Q: A tryptophan sits in a loop at the edge of this site, just ahead of a short helix. The target is a helix-turn-helix protein from Akkermansia glycaniphila, and the design is a 65-residue minibinder.

Target: MEQKRIGLNIIGENLRRIRKSKKWTQTALIAHCQIMGWQLSRESLAKVETGLRRVNDAEVCLFAKVLRCPIDALMEGADEFLLAVARHGPDVS

Starting binder: SRHFRILLRRLRATPAWREKREVLRVYLEHHEQGVIHFSPRILRRVKALLARVSAAYAAEEAANQ

Structure prediction before any mutation:
């Protein structure tokens, strides 16, 4: 039984799936990002894909642009994770 | 030349010949699309790098037969 992936973002599994459907390695995706001016490291991308790194709204848009896919493709199937990933933020400080 | 320096840094950070070839193809593709600009002199260097990396990849595959 695979453990539930309650991570820090809702797009990582979809991002990995879309990237692999294009036959791109993580290195190729990073090259695309760097060309558009986004200095995303391969280590950071790996963490995004496994849910170990938060992703902000601008980054979601940039991933969609790099992959030439609609934003909705990155959000597919994420409904059950929304509350777990969403934080109440620093208002608790 | 800014993109050329970024490309070289990426190649140094990418040890596998197959992945180096992939990076070079991505950069050449973006040059062809007009998204980035390589001067004719730099373009020749990028193409020469792709040829050398592709040969190294082919040699590695042959050695693994």

What kind of evidence is there?

A: Every structure and every verdict on binding here is computed, and none is backed by experiment. Each mutant is compared with the parent sequence, meaning the best design so far.

Q: The binder's E22, in its second helix, hydrogen-bonds to the target's T25 and packs against T25 and A28. Is E22N a gain or a loss for binding?

A: A predicted loss. The mutant has no reliable placement on the target. Asparagine is shorter and uncharged, so it may fail to reach the threonine as glutamate does.

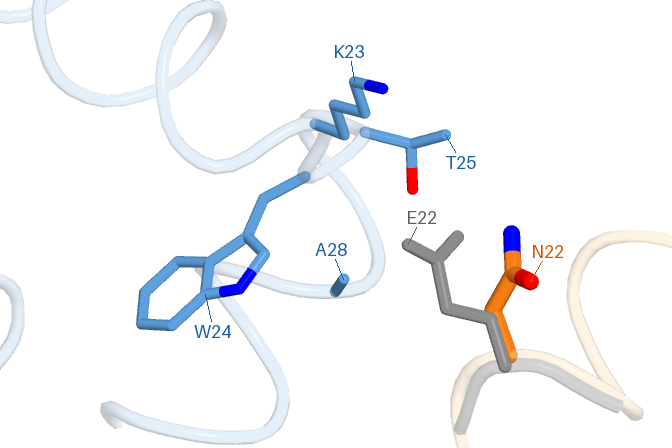
E22N near the target's K23, W24, T25 and A28, with the old side chain gray, the new one orange and target residues blue. These views use one predicted model apiece and draw its polar contacts as dashes; the text goes by what most predictions agree on, which may be fewer bonds.

Q: Further along that helix, H30 rests against the target's H32 and I35. What would H30K do to binding strength?

A: Probably weaken it, and the model finds no convincing pose. A flexible, charged lysine may be a poor substitute for a flat ring beside the greasy I35.

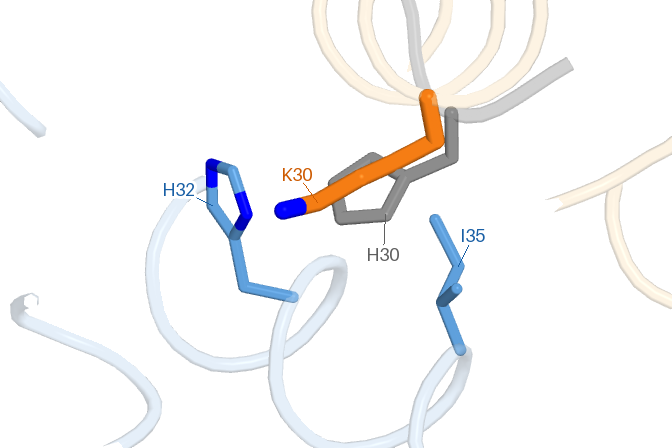
H30K beside the target's H32 and I35.

Q: The binder's E19, also in the second helix, hydrogen-bonds to and packs against the target's T27, while its loop residue V35 grazes the target's I35. Does E19N+V35L attach better?

A: No, it is predicted to attach less well, with an uncertain position. Shortening E19 could break the hydrogen bond, but the two mutations cannot be judged separately.

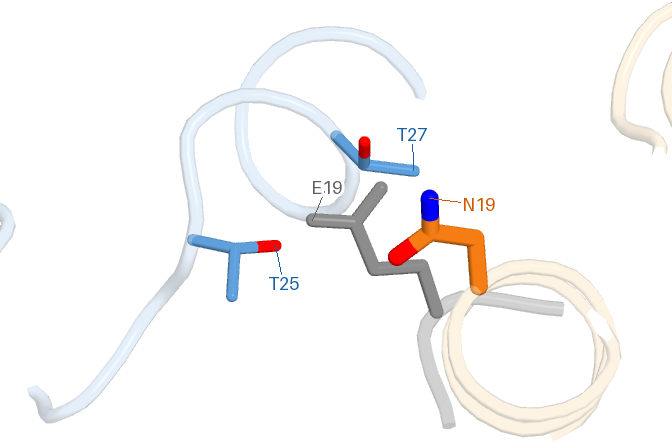
E19N with the target's T25 and T27.

Q: How would you describe the impact of E19R alone, at that same contact with T27?

A: Negative, most likely, and no dependable pose emerges. Arginine has length but reverses the charge, and it cannot accept a hydrogen bond from a threonine hydroxyl as glutamate can.

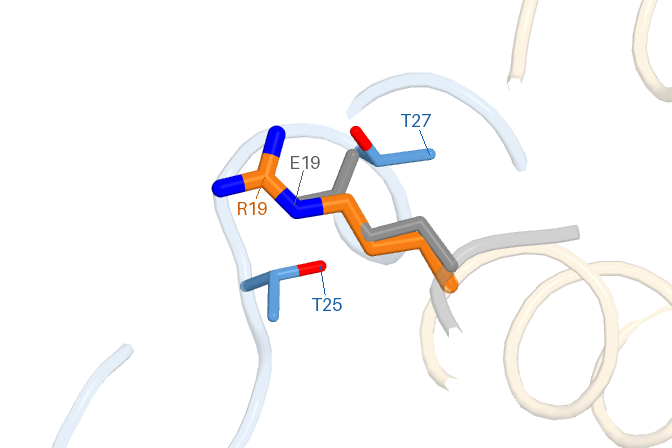
E19R near the target's T25 and T27.

Q: E19F puts an aromatic ring where the glutamate meets T27. Claim: this mutant and the parent sequence bind about equally. True or false?

A: False; it is predicted to bind worse, and its placement is unresolved. Phenylalanine offers packing surface but no hydrogen bond, which suggests the polar contact matters.

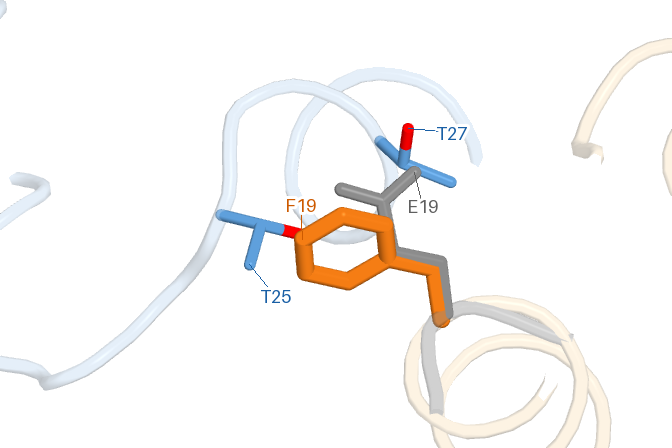
E19F laid onto the parent's pose, with the target's T25 and T27.

Q: E19L+H30L puts leucine at both the T27 contact and the contact with H32 and I35. Is it affinity-enhancing, affinity-reducing or neutral?

A: Affinity-reducing, by prediction, with no trustworthy arrangement of the complex. A carboxylate and a ring disappear together, and either loss could be responsible.

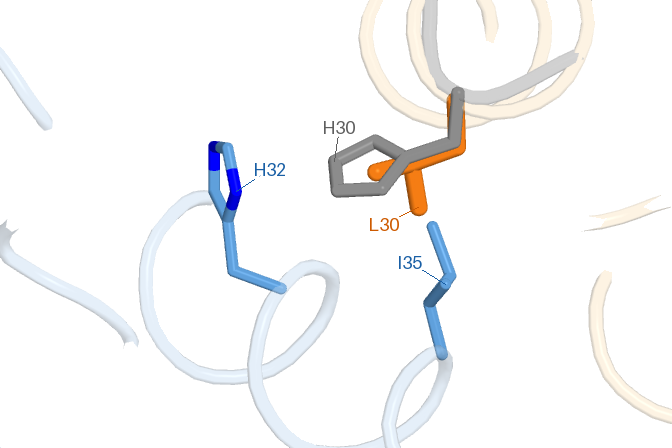
H30L laid onto the parent's pose, beside the target's H32 and I35.

Q: The binder's T14, in a loop, only brushes the T27 that E19 bonds to. Is T14I+E19M a gain or a loss?

A: Seemingly a loss, and the model cannot settle where it sits. The effect of T14I is unknown, but every mutant so far that gives up E19 fares worse, consistent with a need for its carboxylate.

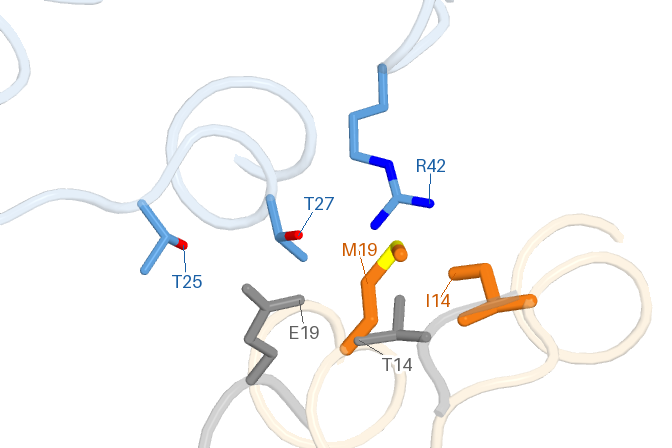
E19M and T14I with the target's T25, T27 and R42.

Q: V23, in the binder's second helix, packs against the target's A31. What do you expect V23A to do to binding?

A: Probably weaken it; the pose becomes doubtful. The target's alanine is tiny, so the binder presumably has to supply the bulk, and trimming valine would leave a gap.

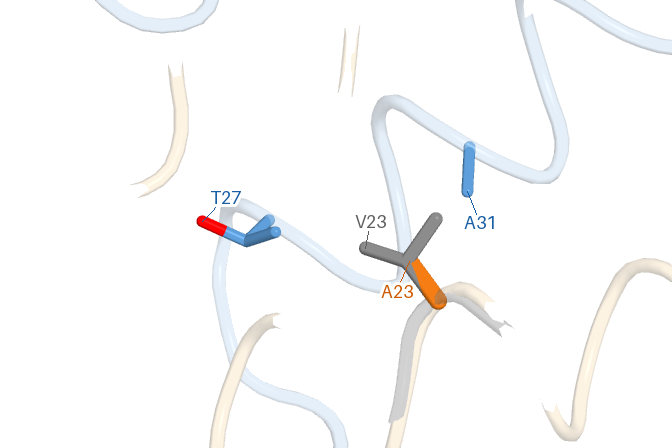
V23A laid onto the parent's pose, with the target's T27 and A31.

Q: I6, in the binder's first helix, grazes the target's Q34, and V26, in the second, packs against A31 and H32. Does I6D+V26I attach better?

A: Yes, it is predicted to attach better, and it becomes the parent sequence. D6 still only grazes Q34, while I26 keeps both contacts and adds A28. The extra carbon plausibly fills space over the two alanines, though neither mutation is tested alone.

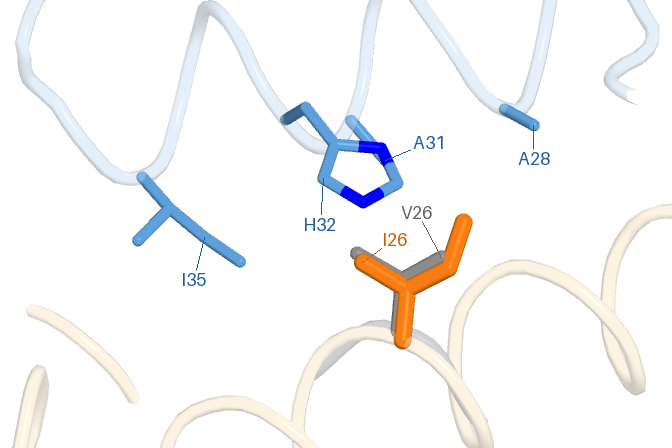
V26I against the target's A28, A31, H32 and I35.

Q: In this new parent, E22 still hydrogen-bonds to T25 and packs against T25 and A28. What is the impact of E22N here?

A: Strongly negative, most likely, with no credible pose. The two inherited mutations apparently cannot make up for losing glutamate's reach or charge.

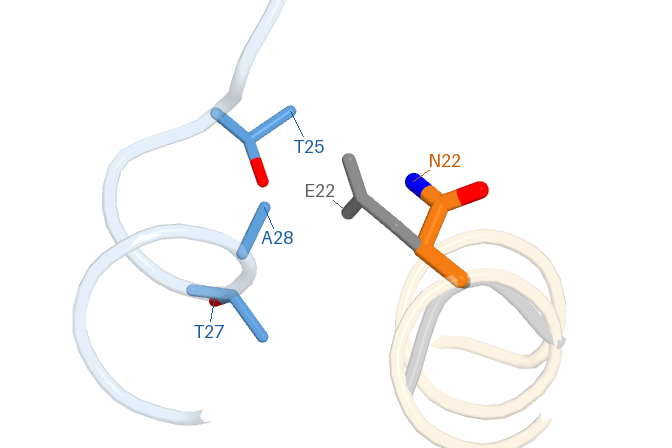
E22N laid onto the parent's pose, with the target's T25, T27 and A28.

Q: Q33, in the binder's second helix, has no lasting contact with the target. Claim: Q33Y and the parent sequence bind about equally. True or false?

A: False; the mutant is predicted to bind worse. Tyrosine makes no lasting contact either, so the contacts do not explain the drop.

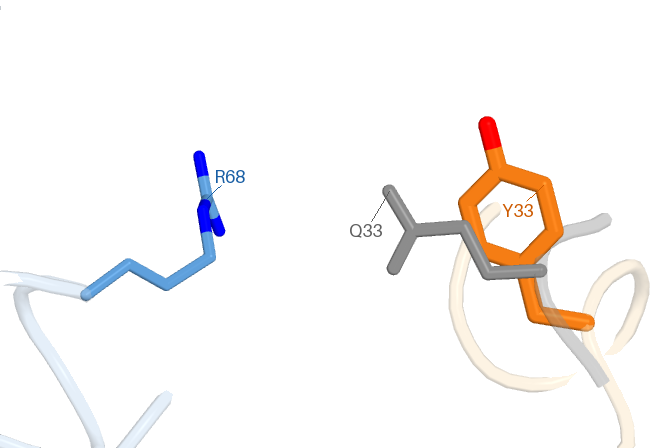
Q33Y with the target's R68.

Q: The binder's I26 lies against A28, A31 and H32. How would you categorise I26Q?

A: As affinity-reducing in the prediction. The binder takes a different pose, in which Q26 has no stable contact. A polar amide probably suits the alanines' methyl groups poorly.

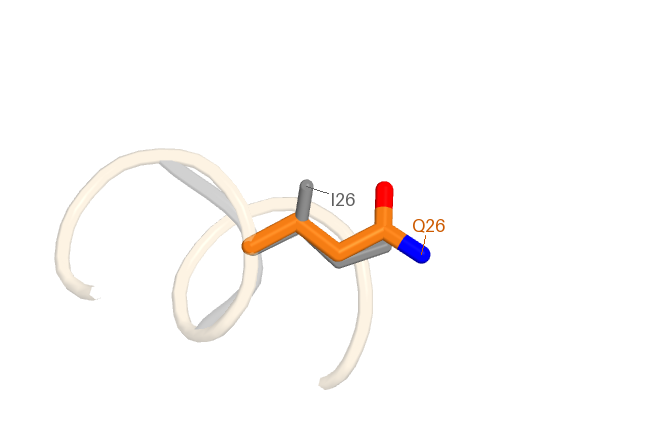
I26Q, with the parent binder laid onto the new pose and no target residue near enough to draw.

Q: In the binder's second helix, R18 skims the target's T25, and H30 now packs only against I35. Is R18A+H30Y a gain or a loss?

A: Seemingly neither, so the parent stays. A18 loses touch with the target, while Y30 packs against H32 and I35 and hydrogen-bonds to H32. Another polar ring looks acceptable there, although the two mutations could be offsetting each other.

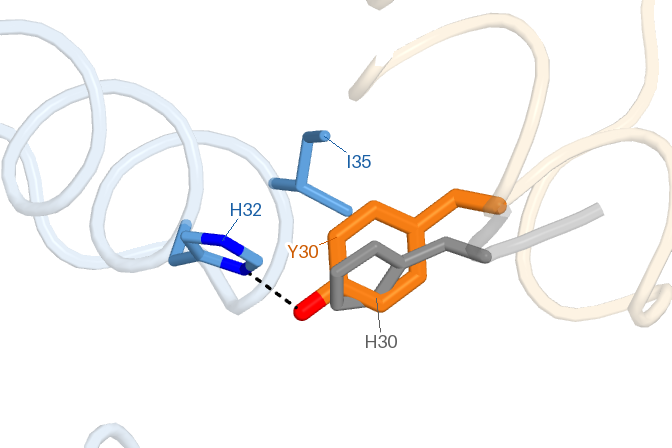
H30Y beside the target's H32 and I35.

Q: The binder's D6 makes only glancing contact with Q34. What would D6P do to binding strength?

A: Probably nothing, and it is not kept. Proline has no persistent contact with the target. This suggests the aspartate contributes little in this parent, and proline may be tolerated because it falls early in the helix.

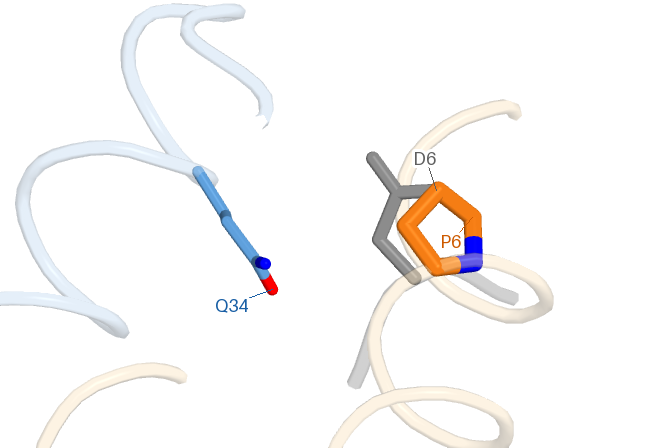
D6P near the target's Q34.

Q: A13, in the binder's first helix, has no regular contact with the target. Does A13R attach better?

A: Yes, according to the prediction, and it becomes the parent sequence. The arginine finds no regular partner on the target either, so the contacts leave this gain unexplained.

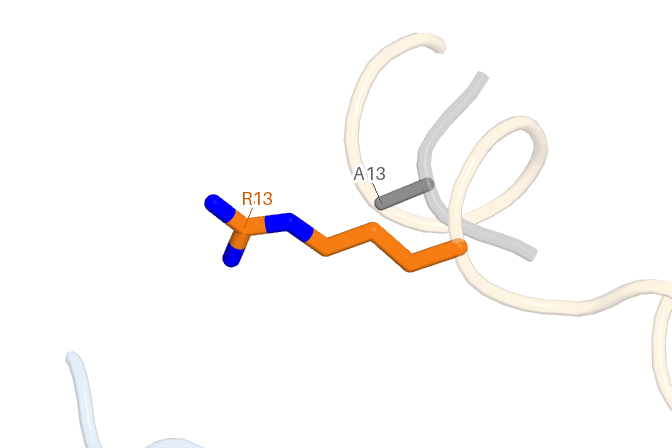
A13R, with no target residue near enough to draw.

Q: How would you describe the impact of I26T, where the isoleucine covers A28, A31 and H32?

A: Very negative, most likely, and the binder can no longer be placed with confidence. Threonine is branched like valine and isoleucine but carries a hydroxyl. Together with I26Q, this points to a need for nonpolar bulk.

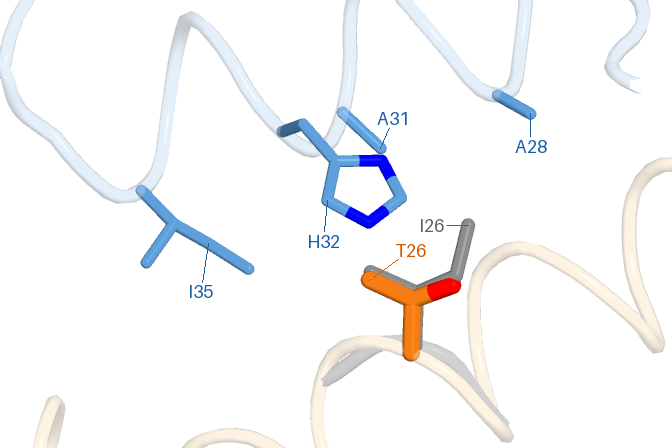
I26T laid onto the parent's pose, with the target's A28, A31, H32 and I35.

Q: R10, in the binder's first helix, hydrogen-bonds to Q34 in the starting design but now just brushes the target's T27, I30, Q34 and R42. Claim: R10L and the parent sequence bind about equally. True or false?

A: False; the mutant is predicted to bind far better and becomes the parent sequence. L10 packs against T27, I30 and A31. A compact hydrophobic side chain probably fits their nonpolar surfaces better, and it also removes a positive charge near the target's R42.

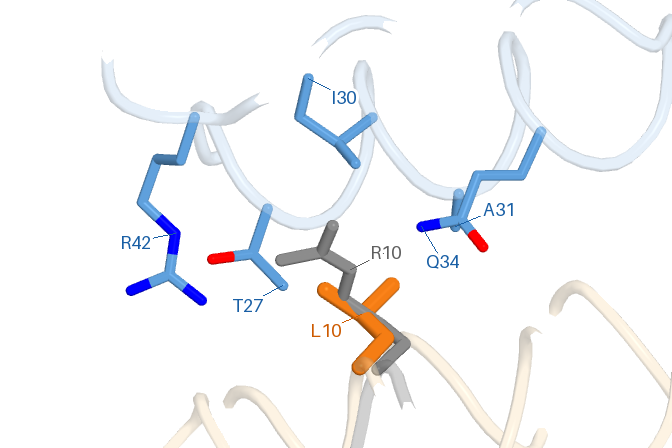
R10L among the target's T27, I30, A31, Q34 and R42.

Q: The binder's E22 hydrogen-bonds to T25 and packs against A28. Is E22F affinity-enhancing, affinity-reducing or neutral?

A: Sharply affinity-reducing, by prediction. F22 holds no steady contact, and although E19 picks up a hydrogen bond to T25, that does not rescue the mutant. As with asparagine, the likely cost is the loss of a long, acidic side chain facing T25.

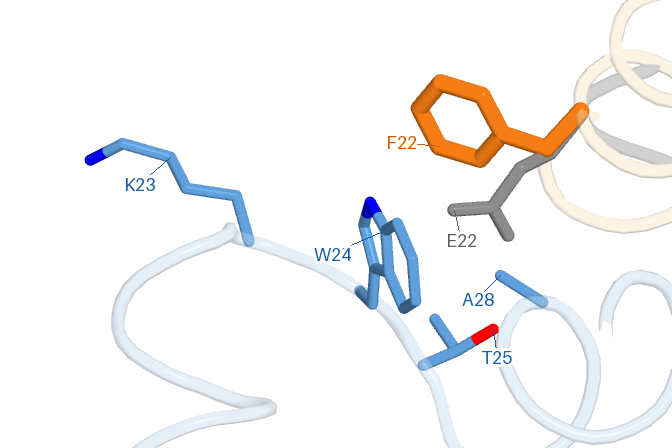
E22F near the target's K23, W24, T25 and A28.

Q: Which design comes out best overall?

A: The one carrying I6D+R10L+A13R+V26I. Its modelled interface is confident, and it is predicted to bind far better than the starting design.

Final binder: SRHFRDLLRLLRRTPAWREKREVLRIYLEHHEQGVIHFSPRILRRVKALLARVSAAYAAEEAANQ

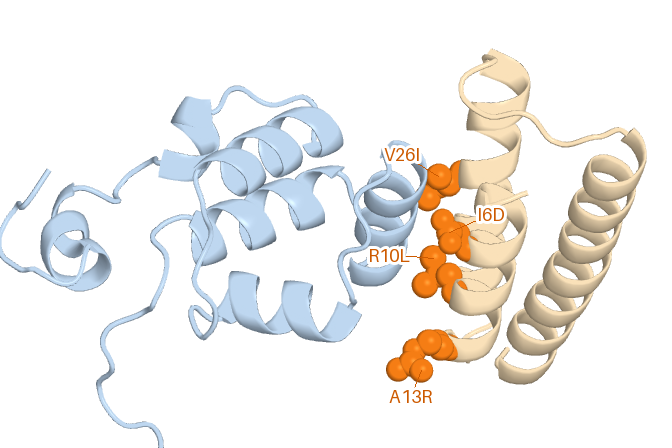
The whole final complex, with the target pale blue, the binder pale orange and the side chains that differ from the start as orange spheres.

Q: What does this target want from a binder?

A: The predictions favor a hydrophobic patch with two glutamates beside it. The binder's E19 and E22 hydrogen-bond to the target's T27 and T25, respectively, and every mutant that replaces either one fares worse. The binder's L10, V23 and I26 surround the target's A31, with L10 also reaching T27 and I30, and I26 reaching A28 and H32. These positions favor medium-sized nonpolar side chains, and R10L is the largest predicted gain from a single mutation.

The binder's H3, Y27 and H30 lay rings against the target's I35, though only position 30 is varied, and there histidine or possibly tyrosine suits. At the edges, T14 packs against T27 and D6 hydrogen-bonds to Q39 in the final model, without evidence that either is essential. Arginine is favored at 13 and tyrosine disfavored at 33, for reasons the contacts do not show.

The predictions argue against giving up either glutamate, shrinking V23, placing a polar side chain at 26, or putting a long, positively charged one at 10 or 30.